Designing a minibinder for a Streptomycetaceae acyl carrier protein

The target is an acyl carrier protein from Streptomycetaceae, possibly a single domain of it: MDTGTHASTGTDTGTRSAPRTSADPQSGTGPGEAGRAERRTRIRDVAAAVFSADPAAVEAATDFEHDLDADSLLAVEFVVELEKALGVPLEVEQIPRLMSGLDRAYDEIARTAGW

The starting binder, our first baseline: NKLSKKEKREILSEILFIVESAINDKNNSKESLEKAMDILSSFIRERRDDFDEESIKELEKKLSKLEKTLQSGPGEDVIYAVLAILKALYKLLD

A model of the two together, with the target as the first chain:
Amino acid sequence: MDTGTHASTGTDTGTRSAPRTSADPQSGTGPGEAGRAERRTRIRDVAAAVFSADPAAVEAATDFEHDLDADSLLAVEFVVELEKALGVPLEVEQIPRLMSGLDRAYDEIARTAGW
Amino acid sequence: NKLSKKEKREILSEILFIVESAINDKNNSKESLEKAMDILSSFIRERRDDFDEESIKELEKKLSKLEKTLQSGPGEDVIYAVLAILKALYKLLD
């Protein structure tokens, strides 16, 4: 017996975290999430190498410039090494977002590459 | 004729320092920027045989754009023009 009195599913009350419903589009459960984790790890490892930092420090950083002591030249190197590792053309104007932590870097590269 | 990663970084760091100093100087001086442009031009000239012609042509286009951007006044566009040059040089020195 649900408590919402009119809850639609009875699993939780305020949860309208329902999937997008423009149709019953079930994207396959393909390797996209595994691919995301693999690509994110690759980005982390490039950052660790370029900034001479432990991967754990890269994971924790929210600002590579201040957290990993990276300067503008290392940022340029990061862009070049990301292009080489991922095959995605990147521009120097993207540096602020690429340097704002691993998740922001992933999102910026994914946006550029159409992942 | 192959440069180590440290040697590449030292060259690019010197160029970056000179250009950033000229851009961010409170007394911003056309002379400092002209010196930076001369240093970049000399570096390219000394290594011209090490680079293919298309790469040199693209680098010269970027230098010309930087020069025009500086004449319009300082700003964020100048910083990115410098960084684009450094990216191109990093790839050429690879």
């Amino acid at each position: 017996m649900d408590t919402g009195t009119h809850a639609s599913t009875g699993t939780d009350t305020g949860t309208r975290s329902a999937p997008r419903t423009s149709a019953d589009p079930q994207s396959g459960t393909g390797p996209g999430e595994a691919g995301r984790a693999e690509r994110r790890t690759r980005i982390r490892d490039v950052a660790a190498a370029v900034f001479s930092a432990d991967p754990a420090a890269v994971e924790a950083a929210t600002d590579f410039e201040h957290d990993l002591d990276a300067d503008s030249l290392l940022a340029v190197e990061f862009v070049v090494e990301l292009e080489k590792a991922l095959g995605v053309p990147l521009e120097v104007e993207q540096i602020p977002r690429l340097m704002s932590g691993l998740d922001r870097a992933y999102d910026e590269i994914a946006r550029t590459a159409g992942w | 004729n192959k440069l180590s990663k440290k040697e590449k970084r030292e060259i690019l760091s010197e160029i970056l320092f000179i250009v950033e100093s000229a851009i961010n100087d409170k007394n911003n001086s056309k002379e400092s920027l002209e010196k930076a442009m001369d240093i970049l031009s000399s570096f390219i000239r000394e290594r011209r045989d090490d680079f293919d012609e298309e790469s040199i042509k693209e680098l010269e286009k970027k230098l010309s754009k930087l020069e025009k951007t500086l004449q319009s006044g300082p700003g964020e566009d100048v910083i990115y023009a410098v960084l684009a040059i450094l990216k191109a040089l990093y790839k050429l020195l690879d």

All structures and effects here are computed predictions, and none has been confirmed by experiment.

1. Problem: In binder helix 1, R9 forms a salt bridge with target E77, and E20 grazes target S72. Do R9E and E20V strengthen or weaken the complex? Solution: Neither, by prediction, so the baseline stays. E9 has no lasting contact, and binder Y90 loses its hold on target E77 and E81, but V20 packs against target L73. The new nonpolar contact may offset the losses.

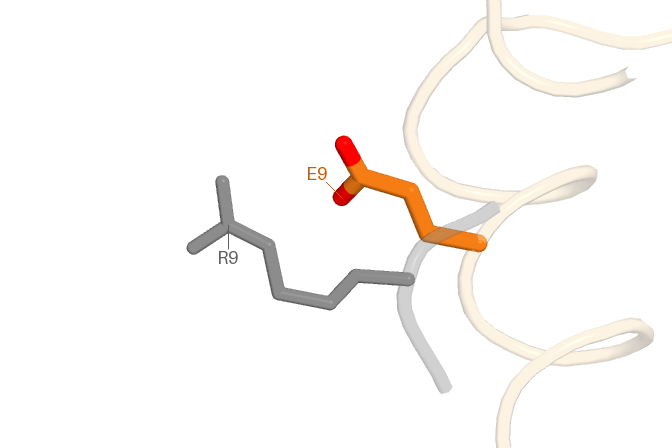
R9E, with the old binder overlaid on the new pose and no target residue near enough to draw; close-ups show old side chains in gray, new ones in orange and target residues in blue. Only one of the repeated predictions is pictured each time, with dashes for its possible hydrogen bonds; only those that persist from model to model count as bonds in the text.

2. Problem: Binder K87, in helix 4, lies against target V79, V80 and V92, pairs with target E83 and hydrogen-bonds to the target's L90 backbone. Consider K87A with R9I, which replaces the partner of target E77. Do they raise, lower or preserve binding? Solution: They lower predicted binding. Both new side chains only brush the target. Alanine probably lacks the reach to cover the valines, though either substitution could be responsible.

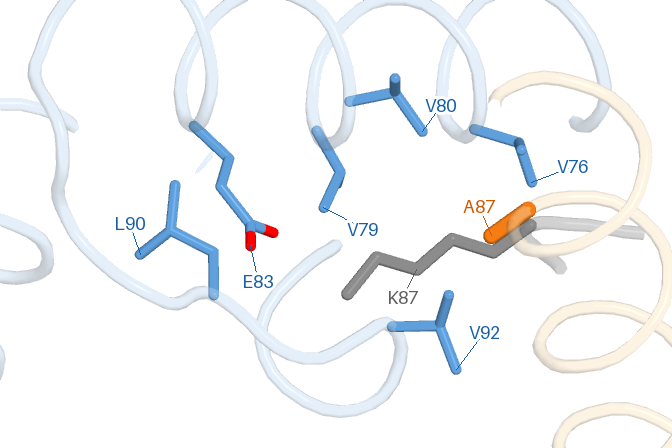
K87A beside target V76, V79, V80, E83, L90 and V92.

3. Problem: Binder L16 in helix 1 rests on target S72 and L73, and binder L83 in helix 4 on target V76 and V92. I'm worried L16F and L83N might wreck binding. Should I be? Solution: Yes, binding is predicted to worsen sharply. No reliable bound arrangement emerges, so contacts cannot explain why. Phenylalanine may crowd its site, or polar asparagine may suit the valines poorly.

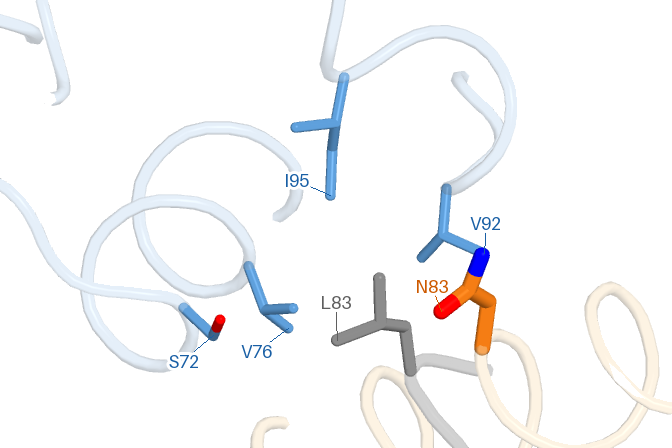
L83N beside target S72, V76, V92 and I95.

4. Problem: Binder R9 and K87 form salt bridges with target E77 and E83, respectively. Any binding penalty from R9M and K87N? Solution: Yes, a large predicted penalty. M9 packs against target L73, while N87 keeps only target V92. Both salt bridges are gone, and a short polar amide is probably a poor cover for the valine patch.

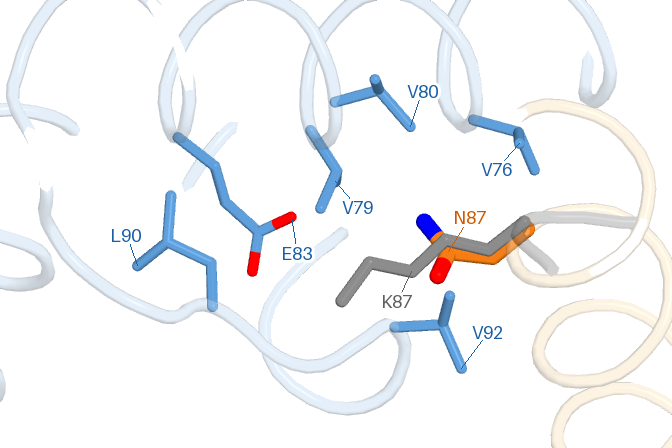
K87N beside target V76, V79, V80, E83, L90 and V92.

5. Problem: In binder helix 4, L83 contacts target V76 and V92, and A84 just reaches V92. Do L83I and A84I strengthen or weaken the complex? Solution: They weaken it greatly in the model. Both isoleucines meet target V92, but binder Y80 loses that residue, and binder positions 83 and 86 lose target V76. Two adjacent side chains that branch near the backbone may keep the helix from seating properly.

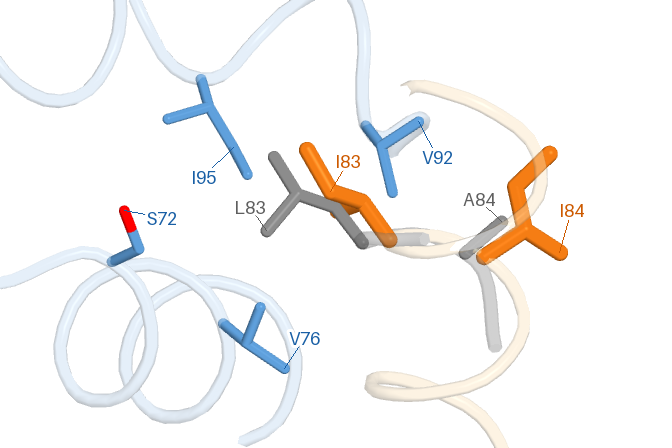
L83I and A84I beside target S72, V76, V92 and I95.

6. Problem: Binder Y90, in helix 4, lies on target E77 and V80 and hydrogen-bonds to target E81. Binder D94, in the terminal loop, pairs with target K84. Consider Y90R and D94E. Do they raise, lower or preserve binding? Solution: They lower predicted binding. R90 merely skims target V76, E94 finds no stable partner, and binder R9 loses its salt bridge. Ring shape and side-chain length may matter more here than a suitable charge.

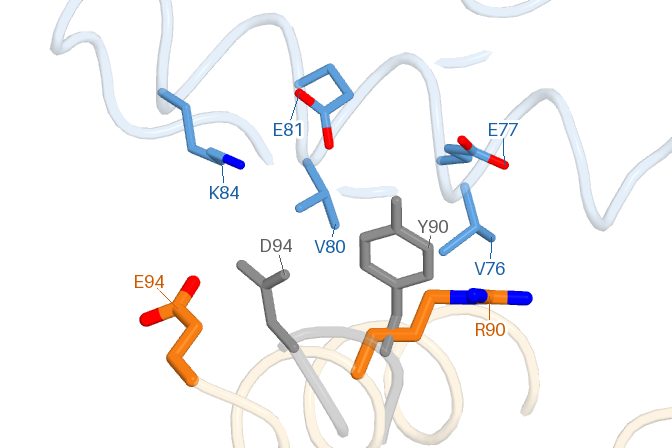
Y90R and D94E beside target V76, E77, V80, E81 and K84.

7. Problem: Binder K5, in helix 1, pairs with target E77, and binder K87 with target E83. Should I worry that K5E and K87N might wreck binding? Solution: Yes, predicted binding is far worse, and the model finds no dependable placement. E5 could repel target E77, but K87N also features in the large decline of design 4, so the charge reversal cannot be singled out.

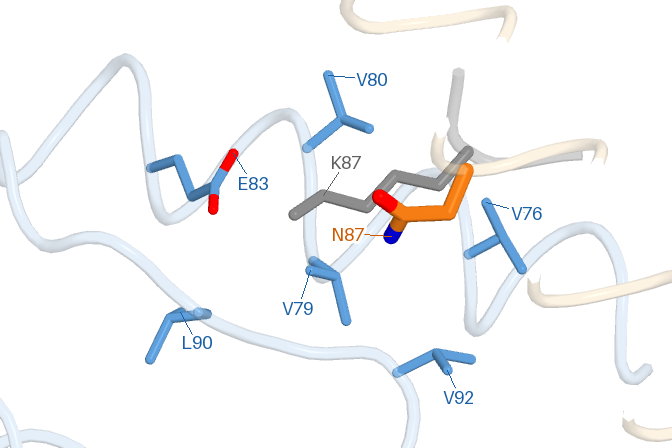
K87N with target V76, V79, V80, E83, L90 and V92.

8. Problem: Binder L16 touches target S72 and L73, while binder K87 spans the valines and reaches target E83. Any binding penalty from L16E and K87V? Solution: None is predicted, and no bonus either, so the baseline stays. E16 hydrogen-bonds to target S72 and still meets L73, while V87 packs against target V76 and V92. The salt bridge at 87 thus seems dispensable in this pairing, perhaps because valine preserves nonpolar packing better than alanine or asparagine.

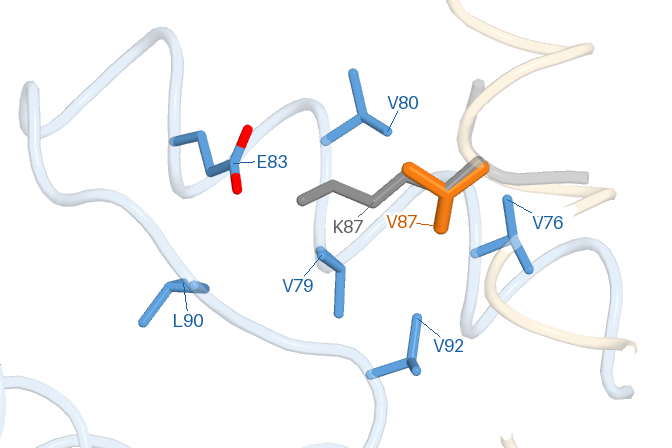
K87V beside target V76, V79, V80, E83, L90 and V92.

9. Problem: Binder L16 rests on target S72 and L73, and one helical turn away, binder E20 grazes S72. Do L16V and E20D strengthen or weaken the complex? Solution: They are predicted to strengthen it, and both enter the baseline. V16 keeps target L73, while D20 hydrogen-bonds to the side chain and backbone of target S72. Those bonds may outweigh D20's closeness to the like-charged target D71, and the smaller valine may make room for them.

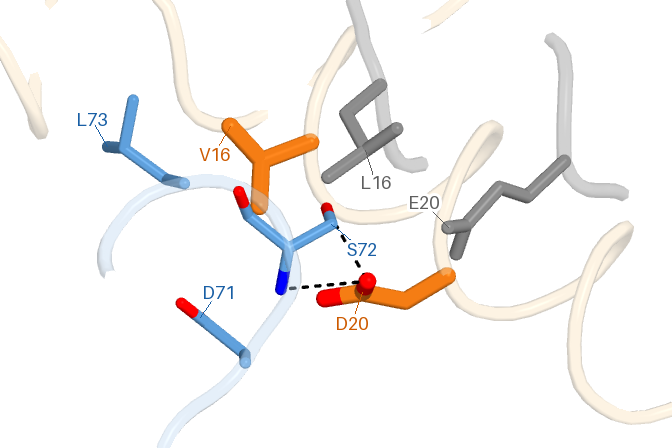
L16V and E20D beside target D71, S72 and L73.

10. Problem: Binder S13, in helix 1, has no regular contact, and binder Y80, in helix 4, lies on target V92 and E93. Consider S13K and Y80F. Do they raise, lower or preserve binding? Solution: They lower predicted binding. F80 adds target P96, but K13 only brushes target L73, and binder D20 loses both hydrogen bonds to target S72. The longer lysine may disturb how helix 1 sits.

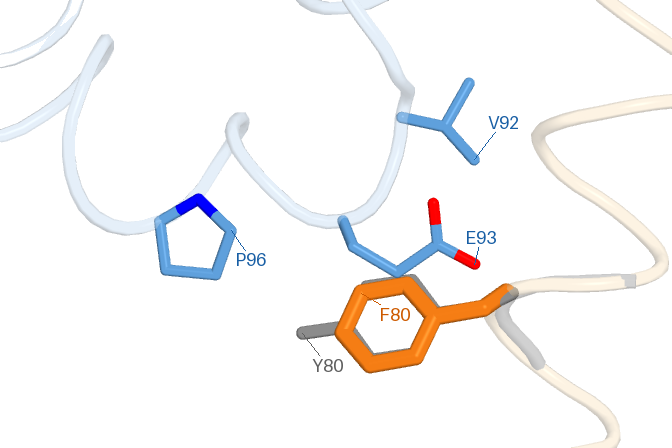
Y80F beside target V92, E93 and P96.

11. Problem: Binder Y80 contacts target V92 and E93, and binder L86, also in helix 4, contacts target L73 and V76. Might Y80F and L86I wreck binding? Solution: No, they seem to leave predicted binding alone, and the baseline stays. F80 again gains target P96, and binder Y90 hydrogen-bonds to target E77, but I86 keeps only V76. Gains and losses may cancel.

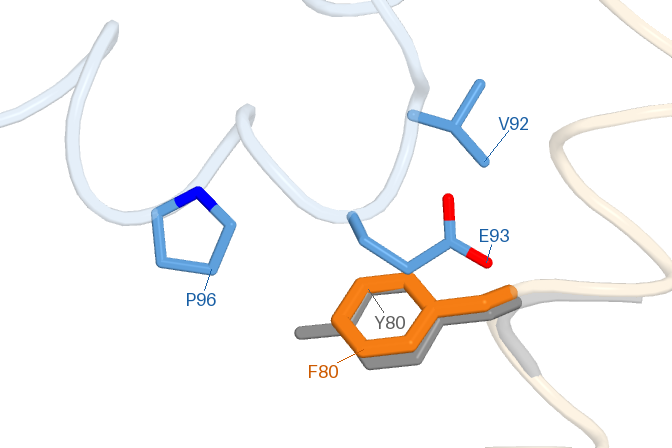
Y80F with target V92, E93 and P96.

12. Problem: Binder K5 now hydrogen-bonds to the target's V50 backbone and leans on target E77. Binder V19, also in helix 1, just reaches target S72. Any binding penalty from K5S and V19Q? Solution: Yes, a predicted penalty. S5 makes no lasting contact, probably because it is too short. Q19 hydrogen-bonds to target S72 while binder D20 loses both its bonds there, suggesting that the two compete.

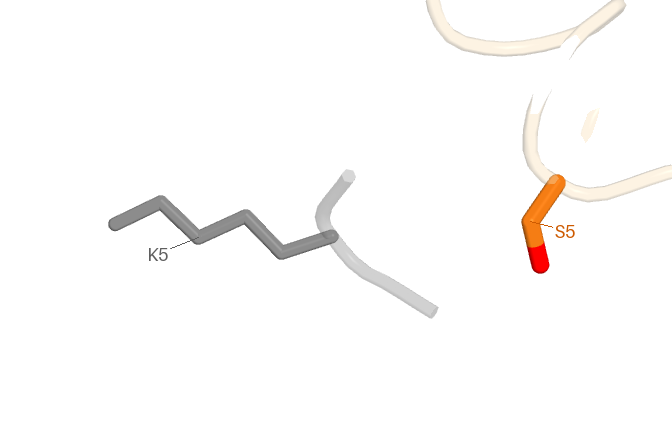
K5S, with the old binder overlaid on the new pose and no target residue near enough to draw.

13. Problem: Binder L12, in helix 1, grazes target L73. Binder K91, in helix 4, covers target V80 and pairs with target E83. Do L12A and K91V strengthen or weaken the complex? Solution: They weaken it in the model. Neither smaller residue holds a contact, and binder D20 again loses its bonds to target S72. Valine probably lacks the length and charge that position 91 uses, though L12A may contribute.

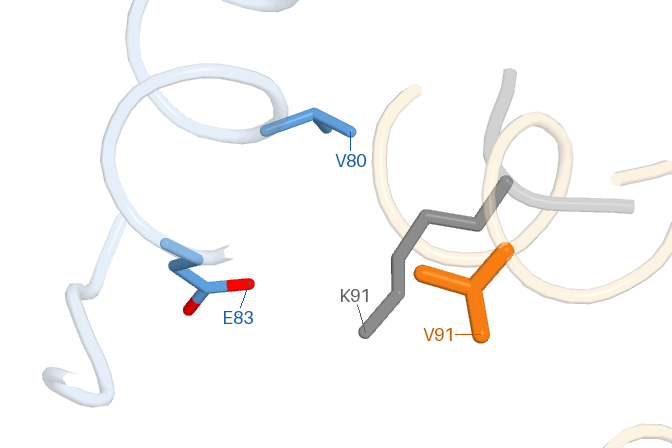
K91V beside target V80 and E83.

14. Problem: In binder helix 1, F17 has no regular contact and I23 skims target S72. Consider F17V and I23K. Do they raise, lower or preserve binding? Solution: They raise predicted binding, and both join the baseline. K23 hydrogen-bonds to target S72, although binder L86 loses target L73 and V76. Lysine plausibly suits this polar, acidic edge better than isoleucine. V17 stays off the interface, so any effect from it would be indirect.

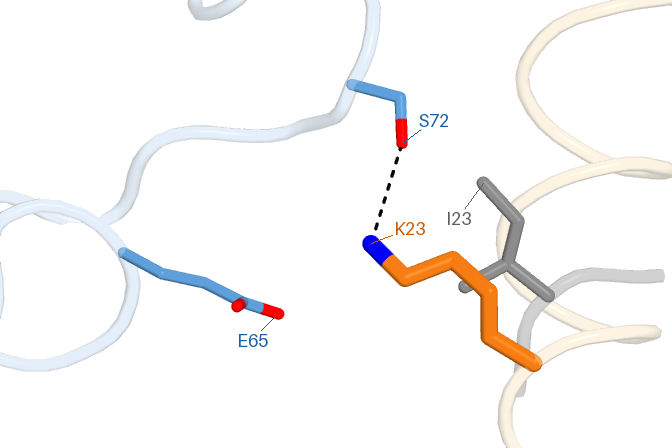
I23K beside target E65 and S72.

15. Problem: In binder helix 4, V78 makes no steady contact, while Y80 lies on target V92 and E93. I'm worried V78A and Y80F might wreck binding. Should I be? Solution: No, they are predicted to enhance it, and both are carried forward. F80 adds target P96, a natural partner for a nonpolar ring, and A78 stays clear of the target. The same P96 contact comes without improvement in designs 10 and 11, so V78A or the updated baseline may matter too.

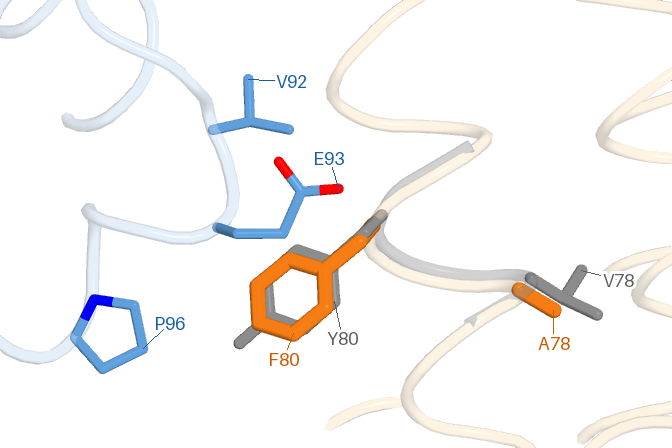
Y80F and V78A with target V92, E93 and P96.

16. Problem: Binder R9 now pairs with target D71 and leans on target L73, while binder F80 covers target V92, E93 and P96. Any binding penalty from R9K and F80L? Solution: Yes, a predicted penalty, so the baseline stays. K9 keeps the charge but no stable contact, and L80 loses target P96. Both replacements may simply reach less far.

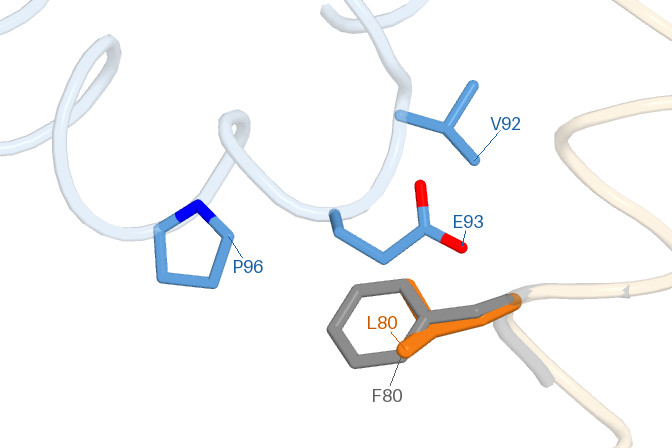
F80L beside target V92, E93 and P96.

The best binder is design 15, which carries L16V, F17V, E20D, I23K, V78A and Y80F. Its interface is modelled with confidence, and its predicted binding is far better than the starting binder's.

Its sequence: NKLSKKEKREILSEIVVIVDSAKNDKNNSKESLEKAMDILSSFIRERRDDFDEESIKELEKKLSKLEKTLQSGPGEDAIFAVLAILKALYKLLD

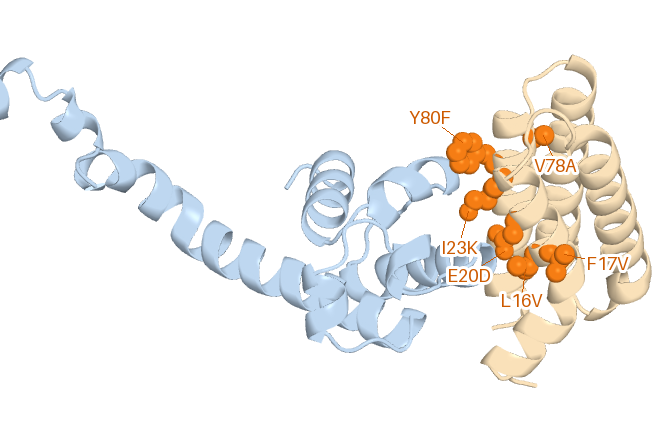
The final complex, with the target in pale blue, the binder in pale orange and side chains that differ from the start as orange spheres.

What does this target want from a binder? On binder helix 4, the predictions favor nonpolar cover for target V76, V79, V80, V92 and P96, supplied by aromatic rings at 80 and 90, leucine at 83 and the long stems of K87 and K91. Those lysines also pair with target E83, and binder D94 pairs with target K84.

On binder helix 1, they favor a compact valine at 16 against target L73, and aspartate at 20 bonding to target S72. Long positive side chains meet the acidic rim: binder K5 pairs with target E77, binder R9 with target D71, and binder K23 with target E65.

Since substitutions come in pairs, individual credit remains uncertain. The predictions most strongly disfavor designs with asparagine at binder position 83 or 87, or isoleucines at both 83 and 84. They also argue against shortening binder K5 or K91, replacing the rings at 80 and 90 with nonaromatic side chains, and disturbing the bonds between binder D20 and target S72.